# A Nanobody on a Patchwork Surface: Reading Edits Against a DUF6036 Domain

The target is a DUF6036 domain-containing protein from Verrucomicrobiota, and the binder is a nanobody. The site poses a mixed chemical problem: acidic side chains, basic side chains and greasy patches lie close together, so a loop that satisfies one neighbour can easily offend the next. The structures here are modelled, and every verdict on binding is read from those models, not from an experiment.

Target sequence: MTLIALQHLLRSAAALADDRQFLVLGSAALLASLPELGEAEGLLTSTYDADLCPDPFDELTAVMLDEALGEDRAYFRKHGYHADILRDSILQTLPAGWRGRLVDVPGCPDAHALDPHDLAAVKLLVGRPKDLALVRQLLASGRLDPRILRERTEALDLPVESKPALFVRFDAVAGAGNG

Starting binder sequence: QVQLQESGGGLVQAGGSLRLSCAASGGNLDFSVMAWFRQAPGKAREFAAGITYTEIIIDYEDSVKGRFTISRDNAKNTMYLQMNSLKPEDTAVYYCAADPKEGIFTTRFGYRRIYWGKGTQVTVSS

Here is the predicted structure of the unmutated complex.
Amino acid sequence: MTLIALQHLLRSAAALADDRQFLVLGSAALLASLPELGEAEGLLTSTYDADLCPDPFDELTAVMLDEALGEDRAYFRKHGYHADILRDSILQTLPAGWRGRLVDVPGCPDAHALDPHDLAAVKLLVGRPKDLALVRQLLASGRLDPRILRERTEALDLPVESKPALFVRFDAVAGAGNG
Amino acid sequence: QVQLQESGGGLVQAGGSLRLSCAASGGNLDFSVMAWFRQAPGKAREFAAGITYTEIIIDYEDSVKGRFTISRDNAKNTMYLQMNSLKPEDTAVYYCAADPKEGIFTTRFGYRRIYWGKGTQVTVSS
């Protein structure tokens, strides 16, 4: 996924639902802050989906966007990339204060992307091997500050009993660099 | 195509136990959330239990807490529901559900295209 591909997706979504803003979630959100990740040898070169949430969310709008831009639709078959349309219930997983940290997507005035540290906190929470690998790579390349990441991880709205296991995972991912 | 296959349903006497399995095949199988829903005769489909990929969040509907245990084996792409102390009220078709996206909500999925199994019947006789 390149920034150009993301921009094309978002402009297509805006043309179909011109009364909406769009939240870019998941790894494609990084392209707003770190467009080099979509270029040759970048971390997002094998990413073909962009996770989008219409803002405000509406079920009919989501169905229409999925039919036009979703996986295995005409757009995907033509361009090789697609949108995954998320329900606004996903927003409950985001670290407190996330709206105030949204990043503008260059060239897409109707689209805003999740902050890289907020995204990484969600990746730690989900905890799949690919999610943790992305966070490690961003930390190792200096694109994330582990102190900020710890703060965003603490800002996740979780049951108290779940937090110790999450911070063991944080320490394993961020502590590998001793620094 | 991703497919979810439930098994382990059947007829059991009240107080008995069953273990349900949901095996996933085809496509990308690292689901962020897997859950069991159930549908009793004449009722809407309802959440029973849910589990995240790392088990960091496990959630149960109040009427099954302490009696049901959800687990998953990510190496086998299989989720389980151990049902103990079964009651006639637990009689239902049990459905496996899976969210391939970053949702962590066991009662609400973040991805519009949720995968569902075909269901397995559990009947608890008095």

Residues are numbered sequentially along each chain, not by an antibody scheme. On the target, D49, D51 and D84 form an acidic cluster on strands, with D66 on a nearby helix. R87 and R128 supply positive charge from loops. Between them lie apolar surfaces, including L86, L125 and V126. The starting binder meets this surface mostly with CDR3. Its K101 forms salt bridges with D49, D51 and D84, and its R113 pairs with D66. From CDR2, I56 packs on L125 and L166, while T54 hydrogen-bonds to R169. This design is the first current lead. Each round edits the current lead, and only an edit predicted to be better is carried forward.

## 1. G103S and F105Y

Both edits sit in CDR3. With G103S and F105Y together, this binder is predicted to grip the target better, so the pair becomes the current lead. Before the change, G103 only grazes the target's I90, while F105 packs on Q92 and T93. Afterwards S103 packs on I90, and Y105 keeps its old packing while its side chain gains a hydrogen bond to the backbone of Q92. The tyrosine's added polar group probably helps, but the two edits came together, so neither can claim the credit.

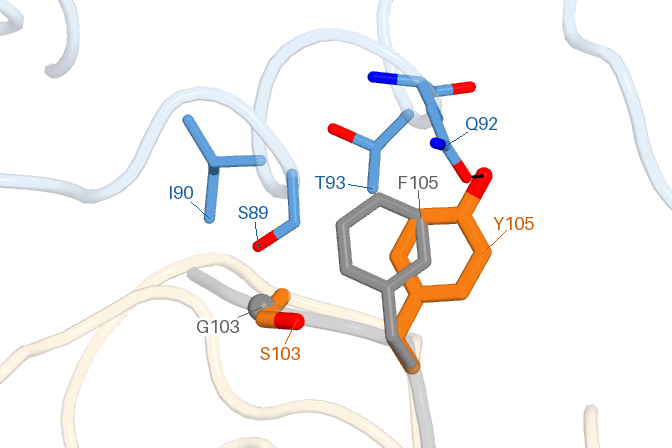
Close-up of F105Y and G103S near target residues S89, I90, Q92 and T93, with the old side chains gray, the new ones orange and the target's residues blue. In every panel, a dashed line is a polar contact in that particular model; the description keeps to bonds found in a majority of the models.

## 2. D30G

D30 is in CDR1, beside the target's R128. If D30G were made, binding of this binder to the target would probably be untouched; the current lead stays. D30 packs on R128 and also reaches it with a backbone hydrogen bond. G30 gives up the side-chain packing but keeps that backbone bond. The surviving bond may be why removing the acid costs so little.

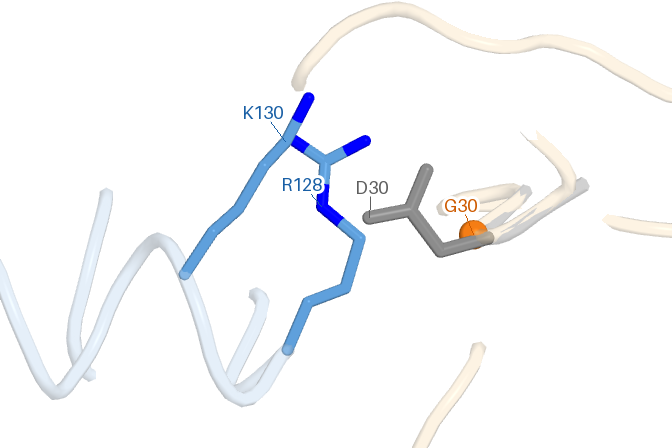
Close-up of D30G near target residues R128 and K130.

## 3. P100D

P100 stands near the start of CDR3. Mutant P100D; predicted target binding diminished, and the lead is unchanged. P100 offers a backbone hydrogen bond to R128. D100 merely skims R128 and K130, and the whole binder shifts its pose. K101 loses its salt bridge with D51 and its packing on L86, while D30 loses its backbone bond to R128. S32 newly packs on R128, among other small gains. The new negative charge finds no salt bridge with its basic neighbours, so it probably cannot repay those losses.

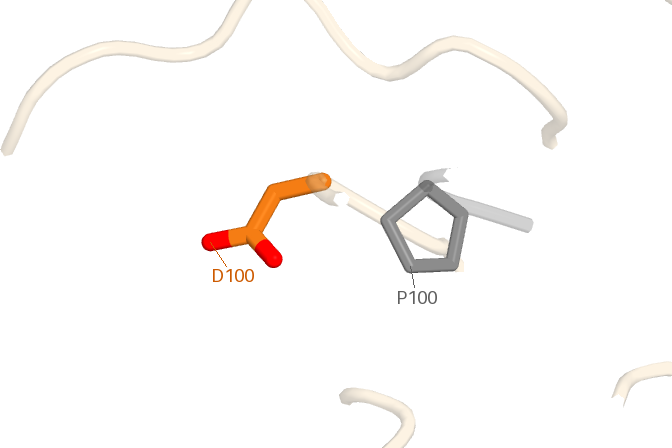
Close-up of P100D, with no target residue close enough to be drawn.

## 4. Y111W

Y111 lies late in CDR3, over D84 and L86. So here's the deal with the Y111W variant: it is predicted to bind the target far worse, and it is set aside. Y111 hydrogen-bonds to D84 and packs on D84 and L86. W111 instead packs on A62, V63, D66, I85 and R87, and bonds to the backbone of I85. R112 also gains a salt bridge with D66. Against this, Y53 loses G127, E102 loses its packing on K123, and I104 loses T93. The larger ring probably fits only by displacing its neighbours, though the contacts do not fully account for so large a drop.

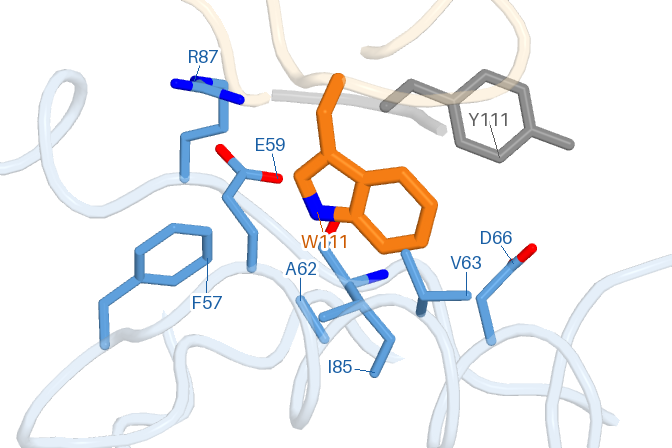
Close-up of Y111W, the old binder laid onto the new pose, near target residues F57, E59, A62, V63, D66, I85 and R87.

## 5. Y111H

The same CDR3 position now receives a smaller ring. As for Y111H, the binder is expected to end up binding about as well as before, so the lead stands. H111 still packs on L86 but loses the hydrogen bond to D84 and the packing there. Nearby, R112 gains a backbone-to-backbone hydrogen bond with I85. That new bond may offset what the tyrosine's removal costs.

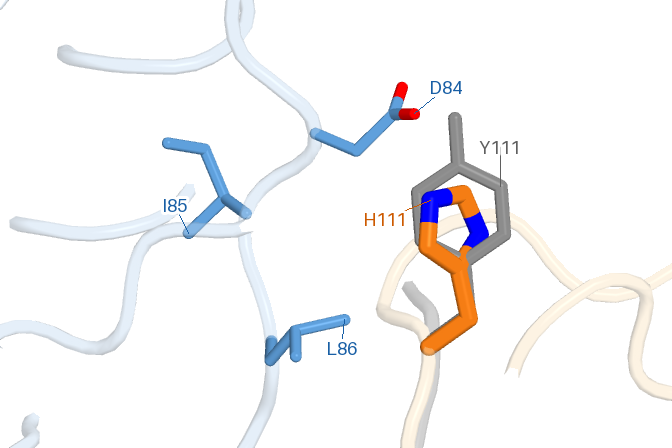
Close-up of Y111H near target residues D84, I85 and L86.

## 6. Y53D and K101R

One edit is in CDR2 and the other in CDR3. Judged against the current lead, the hold of the Y53D and K101R variant on the target is predicted to be much looser, and the lead is kept. Y53 packs on G127, R128 and P129; K101 forms salt bridges with D49, D51 and D84. The model does not settle on a reliable placement for the replacements, so no new contacts can be described. Y53D removes an aromatic ring, whereas K101R keeps the positive charge but adds bulk. Either could be at fault, and this round cannot separate them.

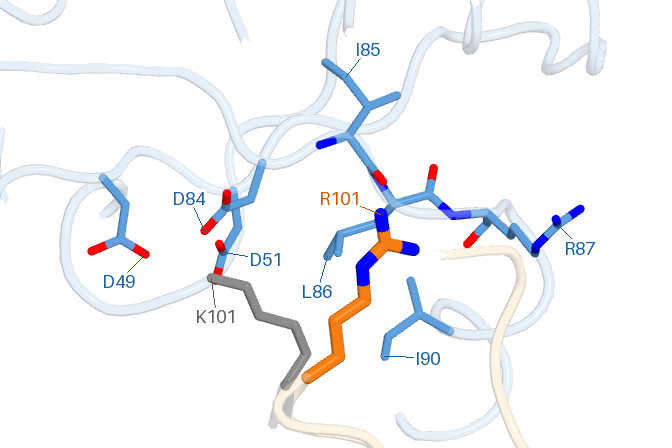
Close-up of K101R, the variant laid onto the earlier design's pose, near target residues D49, D51, D84, I85, L86, R87 and I90.

## 7. E102F

E102 sits in CDR3 between opposing influences. With E102F, this binder is predicted to grip the target better, and the edit joins the current lead. E102 forms salt bridges with K123 and R128, yet it also lies near the like-charged D51 and D131. F102 gives up those salt bridges and packs on L25, G26, D51, L86, I90 and V122. K101 gains a backbone hydrogen bond to R128, and R112 a salt bridge with D66, while Y53 loses G127 and Y111 loses L86. A large apolar ring probably suits this largely greasy pocket better than a charge with mixed neighbours.

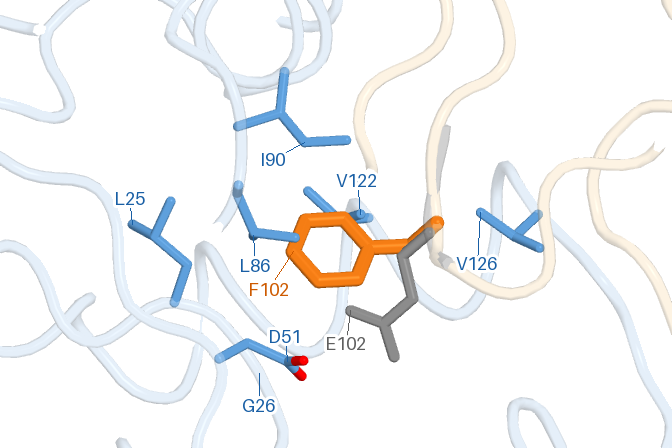
Close-up of E102F near target residues L25, G26, D51, L86, I90, V122 and V126.

## 8. F109V

F109 is in CDR3, and its only steady target contact is a backbone hydrogen bond to S89. If F109V were made, binding of this binder to the target would probably be badly compromised; the lead remains. V109 has no lasting contact with the target. F102 also loses L86, and Y105 loses its side-chain bond to the backbone of Q92. R112 gains packing on D66, which does not make up the difference. Since the ring itself does not touch the target, its bulk probably helps the loop hold its shape.

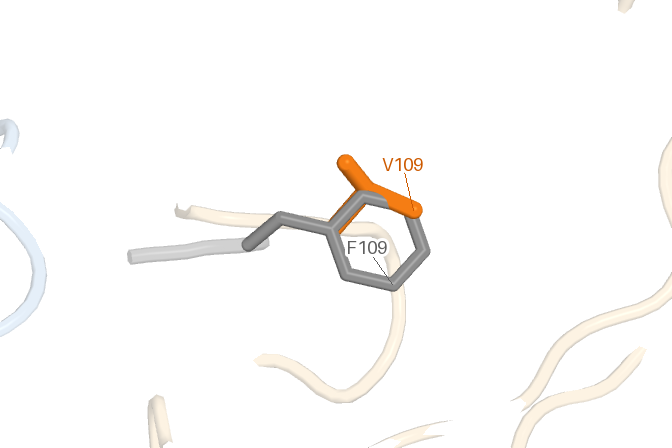
Close-up of F109V, with no target residue close enough to be drawn.

## 9. S103G and G110E

Both edits are in CDR3, and the first restores the starting residue at 103. Mutant S103G and G110E; predicted target binding strongly diminished, so the lead is unchanged. S103 and G103 both make only slight contact with I90. E110 keeps the backbone-to-backbone bond with R87 and adds hydrogen bonds to S89 and to the backbone of I90. Even so, D30 and K101 both lose backbone bonds to R128. Bulk at the glycine position may disturb the rest of the loop, but the pairing leaves the blame shared.

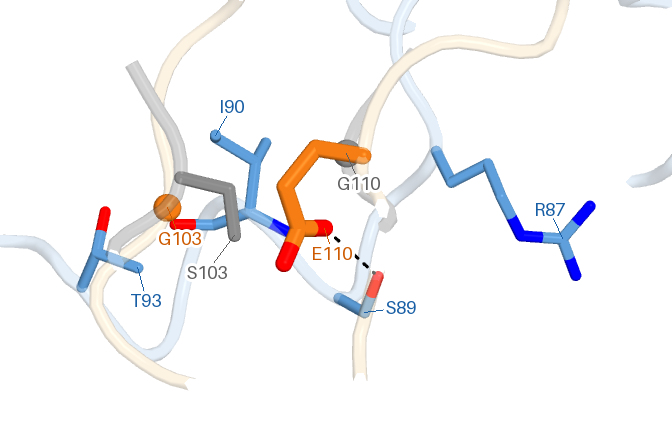
Close-up of G110E and S103G near target residues R87, S89, I90 and T93.

## 10. I56Y and G110Y

I56 is in CDR2 and G110 in CDR3. So here's the deal with the I56Y and G110Y variant: it is predicted to bind the target far worse, and it goes no further. I56 packs on L125, S162 and L166 and makes a backbone bond to S162. Y56 packs only on L125 and V126. Y110 holds no steady contact, so the backbone link to R87 is gone. The pose moves, and T54 trades its bond to R169 for one to the backbone of L125. Two larger side chains in snug places probably force that move, but their shares cannot be told apart.

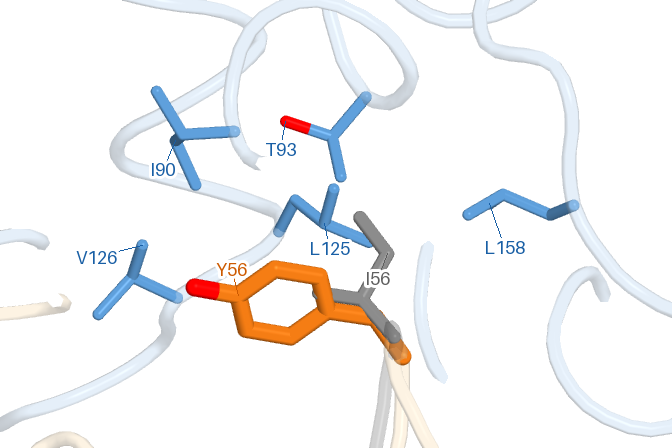
Close-up of I56Y, the old binder laid onto the new pose, near target residues I90, T93, L125, V126 and L158.

## 11. S32D and S103Q

S32 is in CDR1, near V126 and R128; S103 is in CDR3. As for S32D and S103Q, the binder is expected to end up binding far worse, and the lead stays. Locally the edits look attractive: D32 forms a salt bridge with R128, and Q103 packs on L86. Elsewhere, T54 loses its hydrogen bond to R169, I56 loses S162, and K101 loses its backbone bond to R128. The contacts only partly explain so large a fall, and the cause cannot be pinned to either edit.

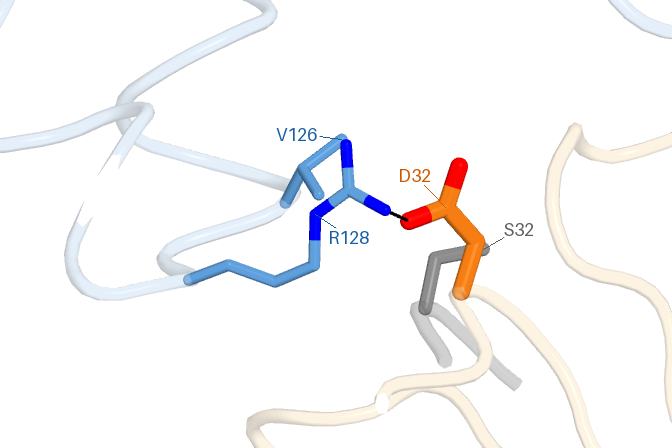
Close-up of S32D near target residues V126 and R128.

## 12. D30K and Y105L

These edits fall in CDR1 and CDR3. Judged against the current lead, the D30K and Y105L variant's predicted hold on the target is far looser, so neither is kept. In the lead, D30 pairs with K130 and contacts R128, while the side chain of Y105 bonds to the backbones of Q92 and D157. K30 and L105 keep no steady contact. Lysine puts positive charge beside positive charge, and leucine cannot make tyrosine's hydrogen bonds. Both probably hurt, in unknown proportion.

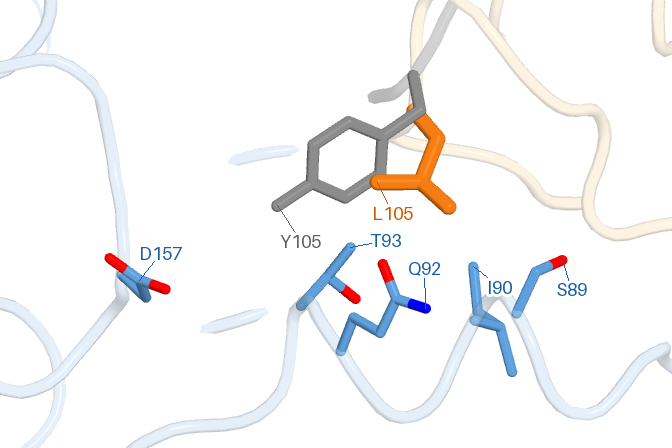
Close-up of Y105L near target residues S89, I90, Q92, T93 and D157.

## 13. Y111D and R113F

Both edits are late in CDR3. With Y111D and R113F, this binder is predicted to grip the target far worse, and the lead holds. Y111 hydrogen-bonds to D84; R113 forms a salt bridge with D66 and bonds to the backbone of E71, despite lying near the like-charged R73. Neither D111 nor F113 keeps a steady contact, and K101 loses its packing on D51 and L86. An acid facing D84, and the loss of the positive charge facing D66, are both likely liabilities.

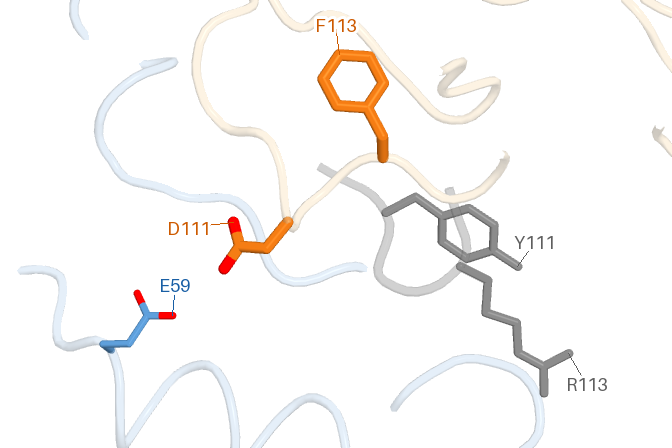
Close-up of Y111D and R113F, the old binder laid onto the new pose, near target residue E59.

## 14. T54S

T54 is in CDR2, over G127 and R169. If T54S were made, binding of this binder to the target would probably be severely compromised, so the lead is retained. T54 packs on both residues and hydrogen-bonds to R169. S54 loses these contacts and bonds instead to the backbones of L125 and V126. F102 loses D51 and L86 but gains V126, and K101 loses its backbone bond to R128. The missing methyl group probably lets this residue settle differently, although the size of the drop is surprising for so small an edit.

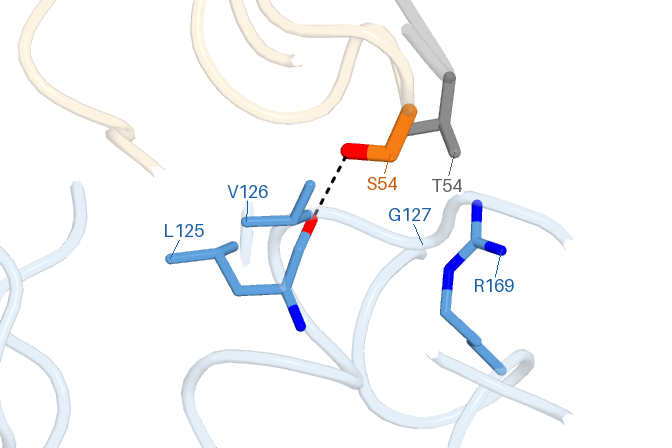
Close-up of T54S near target residues L125, V126, G127 and R169.

## 15. F109L

This edit returns to F109 in CDR3. Mutant F109L; predicted target binding diminished, and the lead is unchanged. L109 preserves the backbone bond to S89, and R108 gains packing on that same residue. However, I56 loses S162 and K101 loses its backbone bond to R128. Leucine is bulkier than valine but lacks the aromatic ring, so it may support the loop only in part.

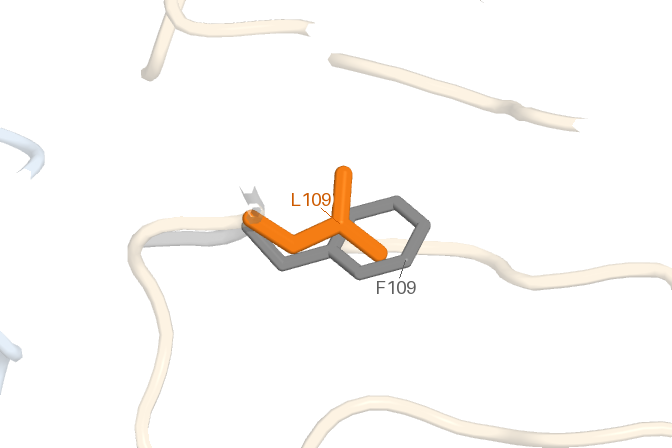
Close-up of F109L, with no target residue close enough to be drawn.

## 16. R112N

R112 is in CDR3, facing a target helix. So here's the deal with the R112N variant: it is predicted to bind the target about the same, and the lead stays. R112 forms salt bridges with E59 and D66 and packs on A62, V63 and R87, but its charge also lies near that of R87. N112 drops the salt bridges and keeps the backbone-to-backbone bond with I85. Relief from the like charge of R87 may balance the lost attraction.

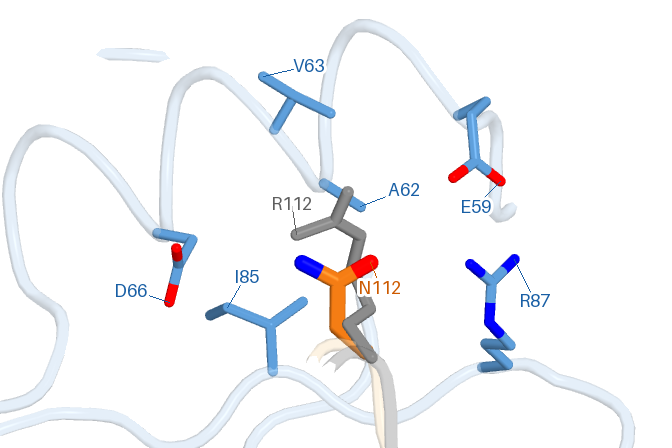
Close-up of R112N near target residues E59, A62, V63, D66, I85 and R87.

## 17. T106S

T106 is in CDR3 but has no steady contact with the target. As for T106S, the binder is expected to end up binding about as well as before, so the lead remains. S106 makes no steady contact either. Nearby, R108 exchanges a hydrogen bond to Q92 for packing on S89. A small polar residue replaces another away from the interface, which probably explains the quiet result.

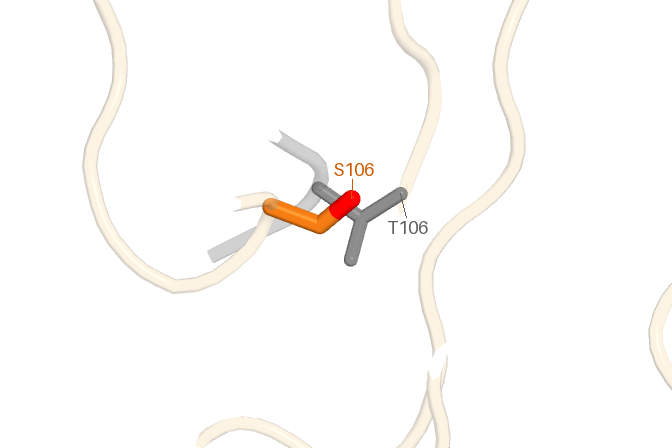
Close-up of T106S, with no target residue close enough to be drawn.

## 18. G110Q

G110 in CDR3 is now edited alone. Judged against the current lead, the G110Q variant's predicted hold on the target is much looser, and the lead is kept. G110 makes a backbone-to-backbone hydrogen bond with R87. Q110 loses it and only grazes L86, R87, S89 and I90. K101 also loses its packing on D51 and L86 and its backbone bond to R128. Glycine's lack of a side chain probably lets the loop come close here.

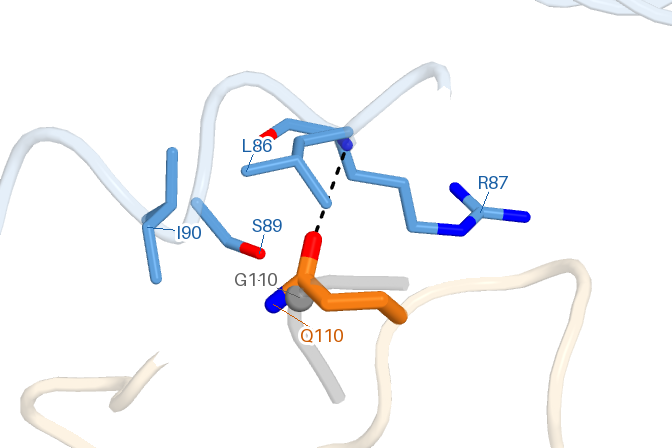
Close-up of G110Q near target residues L86, R87, S89 and I90.

## The overall best, and what this target wants

The overall best is the lead from round 7, which carries G103S, F105Y and E102F.

Final binder sequence: QVQLQESGGGLVQAGGSLRLSCAASGGNLDFSVMAWFRQAPGKAREFAAGITYTEIIIDYEDSVKGRFTISRDNAKNTMYLQMNSLKPEDTAVYYCAADPKFSIYTTRFGYRRIYWGKGTQVTVSS

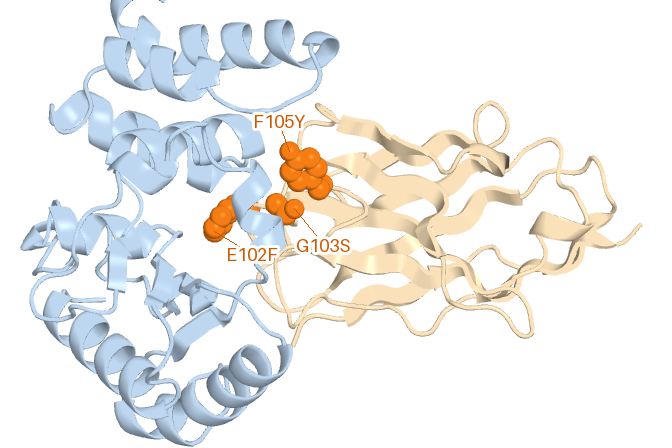
The whole final complex, with the target pale blue, the binder pale orange and the side chains that differ from the start shown as orange spheres.

The predictions favor a CDR3 that mixes charge, grease and close backbone contact. Position 102 gives the clearest gain: a large aromatic side chain suits the pocket around L25, L86, I90 and V122. At 105, tyrosine appears useful for its polar reach to Q92, though it arrived with G103S, and its replacement by leucine was tested only alongside D30K.

Position 110 favors glycine. Glutamine alone is predicted to be very costly, and the paired glutamate and tyrosine edits agree. Position 109 favors phenylalanine, with leucine a lesser loss than valine. In CDR2, threonine at 54 is favored over even serine, while I56 seems well matched to its apolar surroundings, though it was tested only in a pair.

Charge needs care. A positive residue at 101 faces the acidic cluster, and lysine is the safe choice, since arginine was tried only with Y53D. R113 likewise faces D66, but its loss was never isolated. Near R128 and K130, position 30 tolerates glycine, while lysine is suspect. Proline at 100 is favored over aspartate.

Other positions are more forgiving. Position 111 accepts tyrosine or histidine but not tryptophan, and aspartate looks risky beside D84. Asparagine at 112 and serine at 106 change little. The broad caution is to avoid added bulk where the loop sits close, like charges face to face, and any new contact that costs K101 or its neighbours their places.